# Side-chain replacements in a minibinder for a hemerythrin-domain protein

The target was a hemerythrin HHE cation binding domain-containing protein from Sediminibacterium.

Target sequence: MKRHIALQPLSREHHSGLLLAQLLRNDMPNYKGMPADTAGKIVYAKAYFQQTLLSHFEKEERIYEQCSGLTKELDTLLTEILAEHEALKQVFTQLDSVTTREDQLNEIGILLNDHIRKEEKQLFPMLEQYCDEALFEKFRLLL

Starting binder, the first parent: QGDDGLDKFRKIFLKAQKETGFSEEDRKALDKFFKKFAKFFEENEDDDDFDDDDFRKRLRKIAEEVASDQ

Predicted complex (target, then binder):
């Protein structure tokens, strides 16, 4: 299935988020040239959060705001997605290279992965079903 | 039009390298990883249904390939 062209920039940004999510997990092999210890992973996670993820969420929130009220089904899913944005912002903000444990970092990796997959597998198909082309053109301008 | 998100992410890793003392060998491994990772998404860019198990298998394979290319 081909992603609508207005959503493709967000889907491309999801690639790096999915990679970060796997880096934070504790059941993946070490990647040569990448940090393997908790403190090192946190340096990268914090940099990614500040330089990429926050602006990514802001872009999504701008377009999701335009979808409010289209259907009850979409509104329910958007409510879940927006709550996940706030939860992820909170857990990334609380990362600390001294006190954050490996199991906490793994949980954040799972949360980030599952959030991105929910957007790609559930939310974006609903946007493609319920949004008309005029609304997608508005998305393109907001991103 | 390329994968600008991955390139930005790669640059974040390279900047962190100066702060953490990564070797030149580590930097080369990182560049190889991102090249292979970007190629995976080029091959699957129009496929929004790739599942998590396939993604994780591909990442493990990339990690093995990078480690063996020393």
């Amino acid at each position: 299935m081909k992603r609508h062209i207005a959503l493709q920039p967000l889907s491309r940004e999801h690639h790096s988020g999915l990679l970060l999510a796997q880096l934070l997990r504790n059941d993946m092999p070490n990647y040569k040239g990448m940090p393997a210890d908790t403190a090192g992973k946190i340096v990268y996670a914090k940099a990614y959060f500040q330089q990429t993820l926050l602006s990514h969420f802001e872009k999504e929130e701008r377009i999701y705001e335009q979808c409010s009220g289209l259907t009850k089904e979409l509104d329910t899913l958007l409510t879940e997605i927006l709550a996940e944005h706030e939860a992820l912002k909170q857990v990334f903000t609380q990362l600390d290279s001294v006190t954050t444990r490996e199991d906490q970092l793994n949980e954040i990796g799972i949360l980030l992965n599952d959030h991105i997959r929910k957007e790609e597998k559930q939310l974006f198909p609903m946007l493609e079903q319920y949004c008309d082309e005029a609304l997608f053109e508005k998305f393109r301008l907001l991103l | 039009q390329g994968d600008d998100g991955l390139d930005k992410f790669r640059k974040i890793f390279l900047k962190a390298q100066k702060e953490t003392g990564f070797s030149e060998e580590d930097r080369k491994a990182l560049d190889k990883f991102f090249k292979k990772f970007a190629k995976f998404f080029e091959e699957n860019e129009d496929d929004d249904d790739f599942d998590d198990d396939d993604f994780r298998k591909r990442l493990r394979k990339i990690a093995e390939e990078v480690a063996s290319d020393q």

Every structure and effect on binding below came from prediction, so each is a plausible estimate rather than a measurement.

## 1. F50L

Binder loop residue F50 lay against target L18 and R117, with a backbone hydrogen bond to R117. The mutant ranked about level with the parent and was not kept. Leucine lost the packing but retained the bond, which needs no particular side chain.

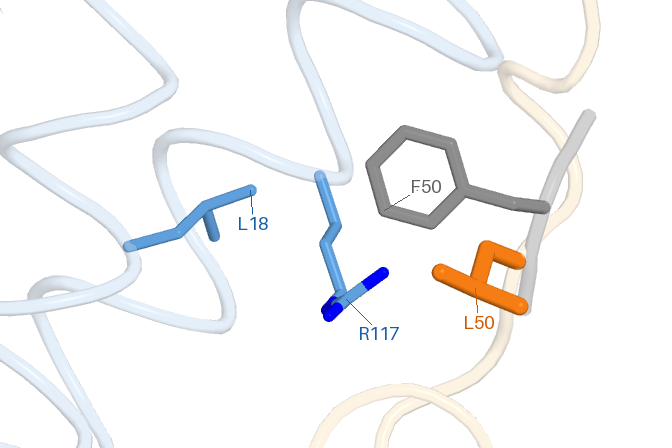
F50L beside target L18 and R117, with the old side chain gray, the new one orange and target residues blue. Only one of the repeated predictions is pictured each time, with dashes for its possible hydrogen bonds; a bond that most other predictions lack is treated as absent in the text.

## 2. E45I and V66M

Binder E45, in a loop, grazed target R12, while V66 in helix 3 grazed target K32. Predicted binding was essentially unchanged, and the parent stayed. Isoleucine found no steady partner and methionine remained marginal, so both positions seemed peripheral.

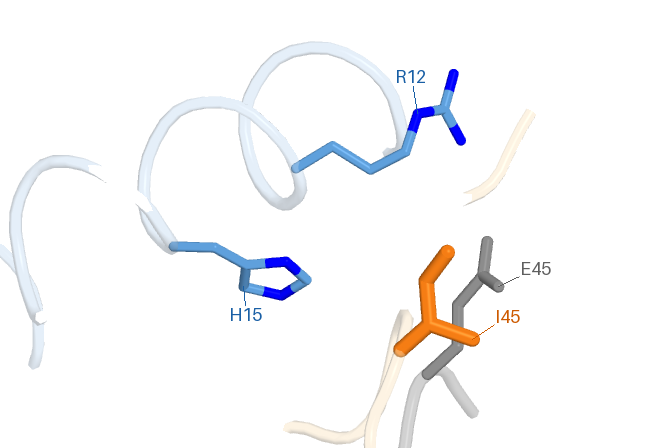
E45I with target R12 and H15.

## 3. R56I

In binder helix 3, R56 hydrogen-bonded to target Q22, formed a salt bridge with D27 and rested on M28, close to the positive R25. The calculation had no clear preference, leaving the parent in place. Isoleucine only brushed Q22. Relief from charge repulsion may have offset the lost contacts.

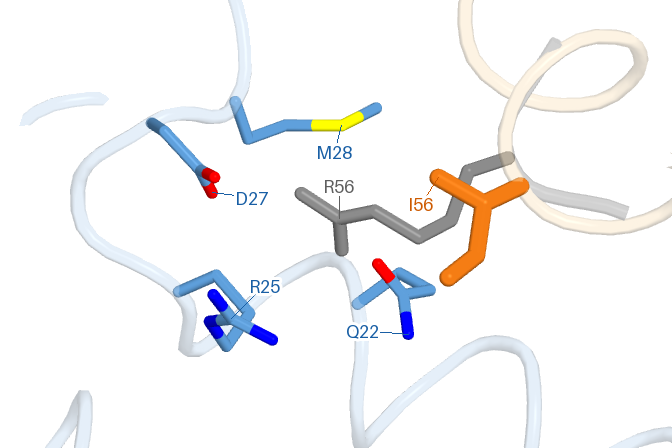
R56I with target Q22, R25, D27 and M28.

## 4. G2N

G2, near the binder's N-terminus, scarcely reached target R12. The replacement was expected neither to help nor to hurt, and was dropped. Asparagine made no lasting target contact, probably leaving its amide to solvent.

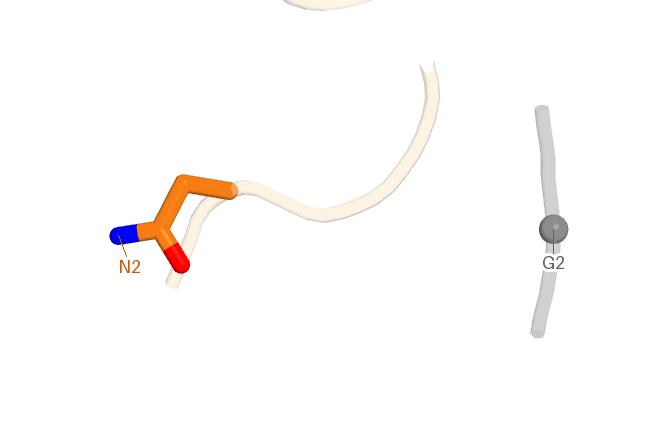
G2N, with the old binder laid onto the new pose and no target residue near enough to draw.

## 5. L30F

L30 in binder helix 2 sat against target M34. The mutant was a better predicted binder and became the parent. Phenylalanine covered target G33 as well as M34, plausibly because a flat ring can lie over the backbone that glycine leaves exposed. Binder Q17 also gained contact with target Y44, although binder E25 lost its salt bridge to target K32.

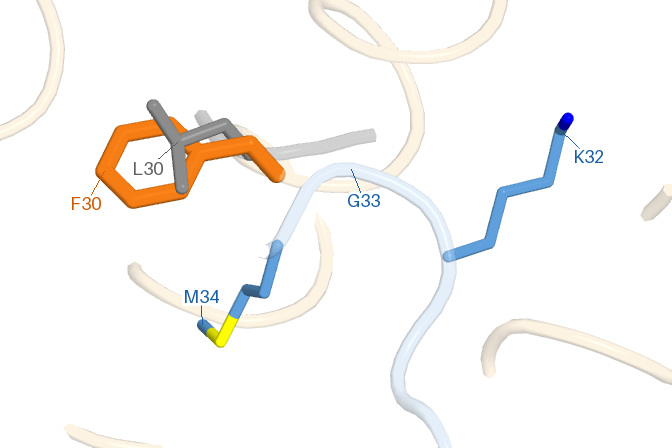
L30F with target K32, G33 and M34.

## 6. Q17N

Q17 in binder helix 1 touched target Y44 and hydrogen-bonded to the backbone of target G33. The calculation favored the replacement, which was carried forward. Asparagine preserved both interactions and added a hydrogen bond to Y44. Being one carbon shorter, it apparently placed its amide where it could serve both partners.

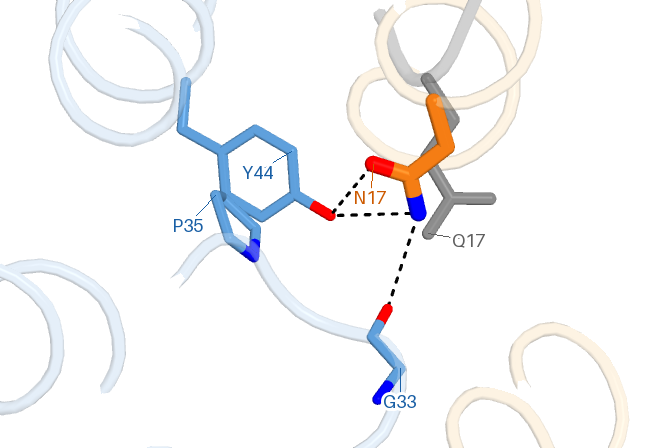
Q17N with target G33, P35 and Y44.

## 7. F9A

F9 in binder helix 1 was nestled among target S16, L19, L20 and Y48. Predicted binding was stronger, and this mutant became the parent. Alanine touched only Y48, so the contacts did not explain the gain. Perhaps the rigid ring had been too bulky for the site.

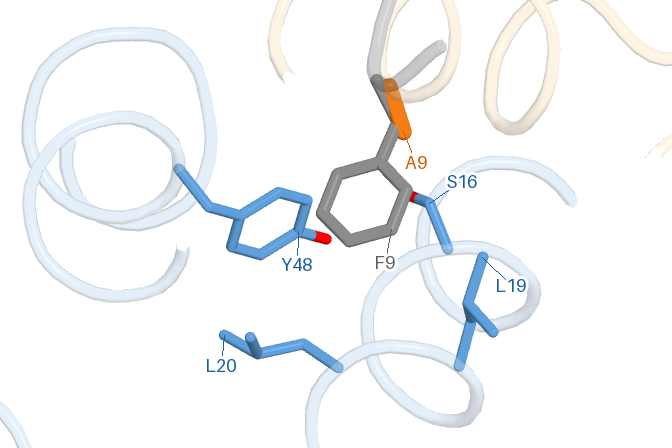
F9A with target S16, L19, L20 and Y48.

## 8. F22M, D46N and F55H

Two replacements fell in binder loops, where F22 lay on target G33 and D46 skimmed target K2 and H15. The third, in helix 3, removed F55 from target L18 and Q22. The mutant ranked far lower and was discarded.

Methionine hardly met G33, asparagine leaned on K2, and histidine left both former partners, only grazing target R117. Binder D48 also lost its hydrogen bonds to target H15 and R117. Lost aromatic packing was a plausible cause, particularly with polar histidine replacing a leucine's packing partner, but no replacement was tested alone.

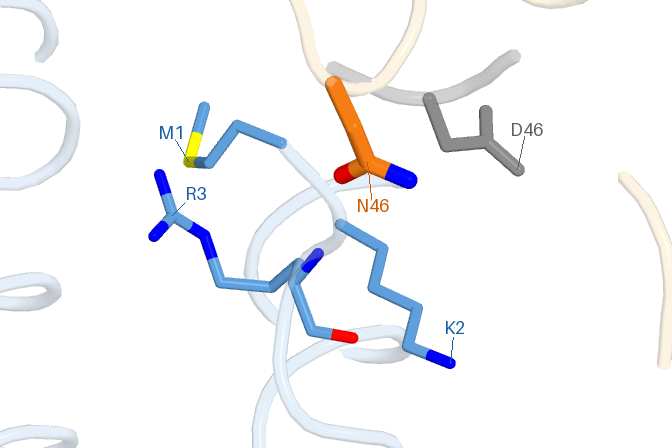
D46N with target M1, K2 and R3, the old binder laid onto the new pose.

## 9. D52E

D52 in binder helix 3 lay against target R117 and formed a salt bridge with it. The ranking hardly moved, so the parent was retained. Glutamate kept the bridge without the packing, suggesting that either acid could supply the charge.

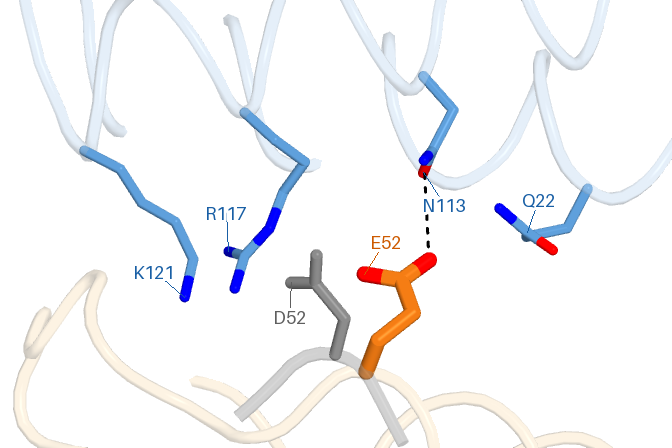
D52E with target Q22, N113, R117 and K121.

## 10. A63H

A63 in binder helix 3 contacted target P29 and Y31. The mutant was a comparable predicted binder and was not adopted. Histidine held both contacts and hydrogen-bonded to the target's N30 backbone. An exposed bond may earn little, since it replaces bonds to water.

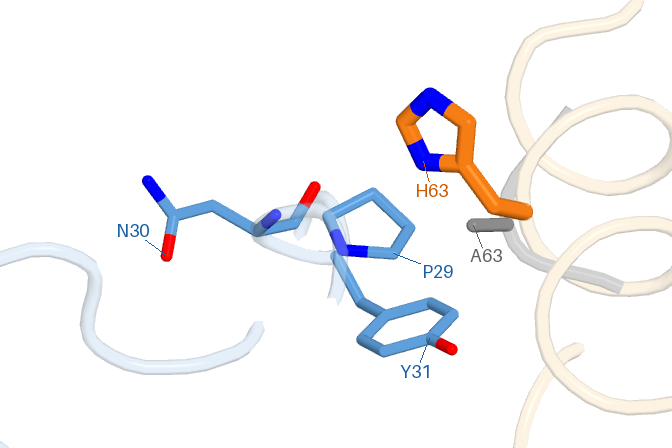
A63H with target P29, N30 and Y31.

## 11. T20L, D52E and A63H

This mutant combined the previous two replacements with one at T20, a binder helix 1 residue lacking any steady target contact. Binder D52 still paired with target R117, and A63 touched target P29 and Y31. The combination ranked higher, and all three entered the parent.

Leucine reached target G40 and V43. Glutamate traded the salt bridge for a hydrogen bond to target N113, near the negative D114, while histidine again bonded to the N30 backbone. Since D52E and A63H had each been neutral, leucine's nonpolar contact was the likeliest contributor, though a joint effect remained possible.

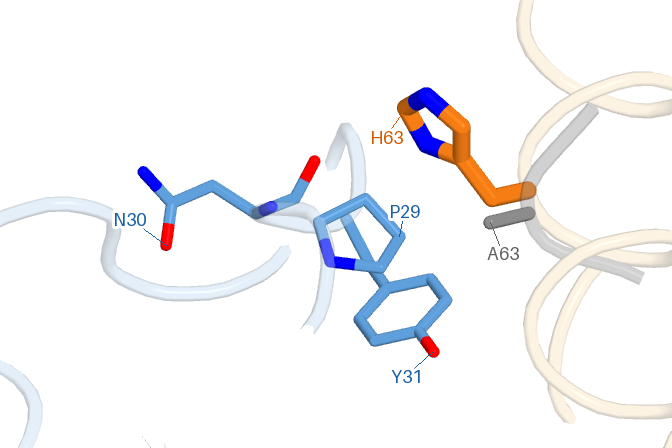
A63H with target P29, N30 and Y31.

## 12. F33W, D48K and F50D

F33 in binder helix 2 contacted target L19, Y31 and M34. In the following binder loop, D48 touched target R3 and S11, while F50 lay on target L18 and bonded through its backbone to R117. The calculation disfavored this mutant, and the parent stood.

Tryptophan kept the same partners, lysine had none, and aspartate left L18 and R117 for a backbone hydrogen bond with target K121. Leucine at 50 had lost packing without penalty, so the altered loop charges or tryptophan's bulk seemed likelier causes. Their effects could not be separated.

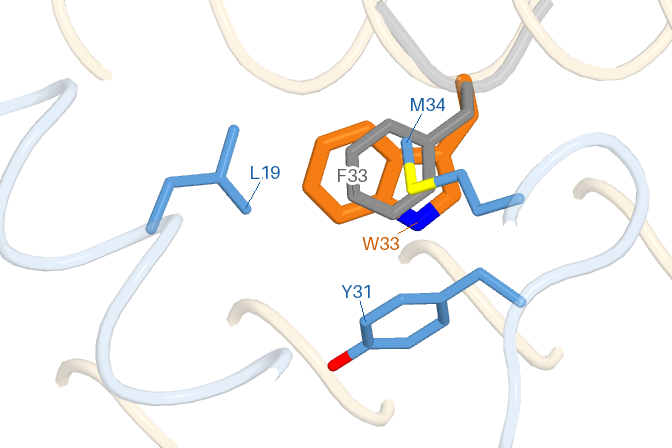
F33W with target L19, Y31 and M34.

## 13. F13M

F13 in binder helix 1 rested on target Y44 and Y48. Predicted binding stayed much the same, as did the parent. Methionine kept Y44 and exchanged Y48 for target L23, apparently an even trade of nonpolar contacts.

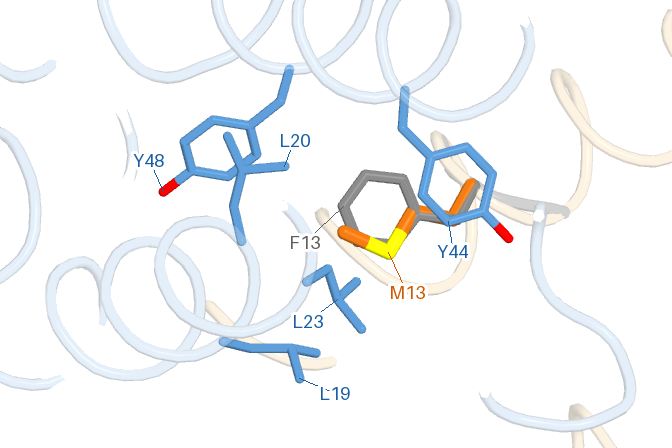
F13M with target L19, L20, L23, Y44 and Y48.

## 14. F34M

Binder F34, in helix 2, touched target L19 and M34. The mutant ranked alongside the parent and was set aside. Methionine reached both partners, suggesting that this site needed hydrophobic bulk more than an aromatic ring.

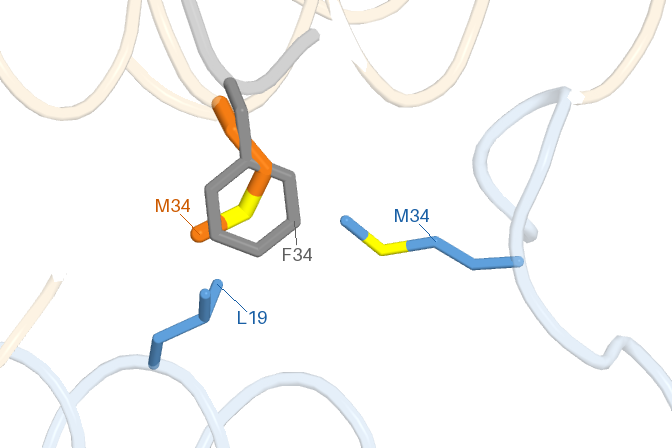
F34M with target L19 and M34.

## 15. L6I and A9L

In binder helix 1, L6 only brushed target S16 and L19, and A9 touched target Y48. Together the replacements were expected to help, and both joined the parent.

Isoleucine settled against target H15 and L19. Leucine retained Y48 and recovered S16 and L19, while binder F13 shifted from Y48 to target L20 and L23. Leucine may have filled position 9 without phenylalanine's suspected crowding, but neither replacement could be credited alone.

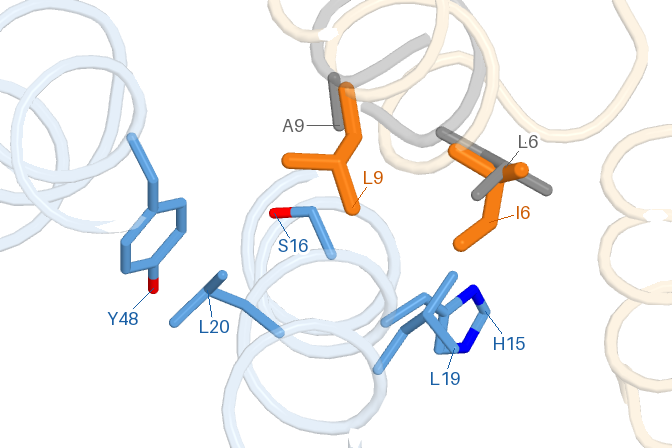
A9L and L6I with target H15, S16, L19, L20 and Y48.

## 16. F13M

This replacement was repeated in the new parent, where binder F13 contacted target L20, L23 and Y44. The calculation was again indifferent, and phenylalanine stayed. Methionine lost L20 but held the other two, which was apparently sufficient.

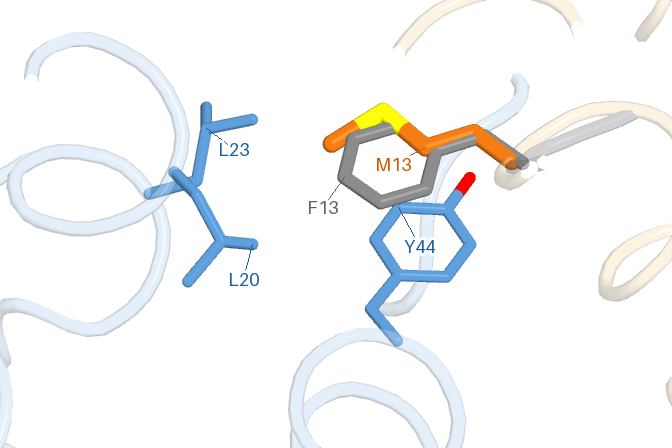
F13M with target L20, L23 and Y44.

## What the predictions favored

The best design was mutant 15, carrying L6I, F9L, Q17N, T20L, L30F, D52E and A63H. It ranked far above the starting binder, and its interface was predicted with confidence.

Final sequence: QGDDGIDKLRKIFLKANKELGFSEEDRKAFDKFFKKFAKFFEENEDDDDFDEDDFRKRLRKIHEEVASDQ

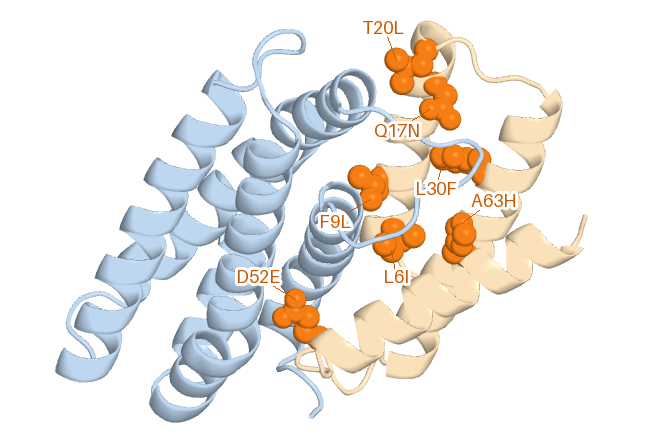
The final complex, with the target pale blue, the binder pale orange and side chains differing from the start as orange spheres.

The predictions favored nonpolar coverage of the target's helices and its Y31 to P35 loop. In binder helix 1, this meant isoleucine at 6 and leucine at 9 around target L19, phenylalanine or methionine at 13 against target L23 and Y44, and leucine at 20 against target G40 and V43. A short amide at binder position 17 linked target G33 and Y44.

In binder helix 2, phenylalanine at 30 covered target G33 and M34. Large hydrophobic residues at binder positions 33, 34 and 37 completed the packing on target L19, Y31 and M34, with methionine acceptable at 34. Single replacements at binder positions 2, 52, 56 and 63 made little difference.

The predictions argued against phenylalanine at binder position 9. More tentatively, because the evidence came from combined replacements, they favored keeping phenylalanine at binder positions 22, 33 and 55, and avoiding lysine at 48 together with aspartate at 50.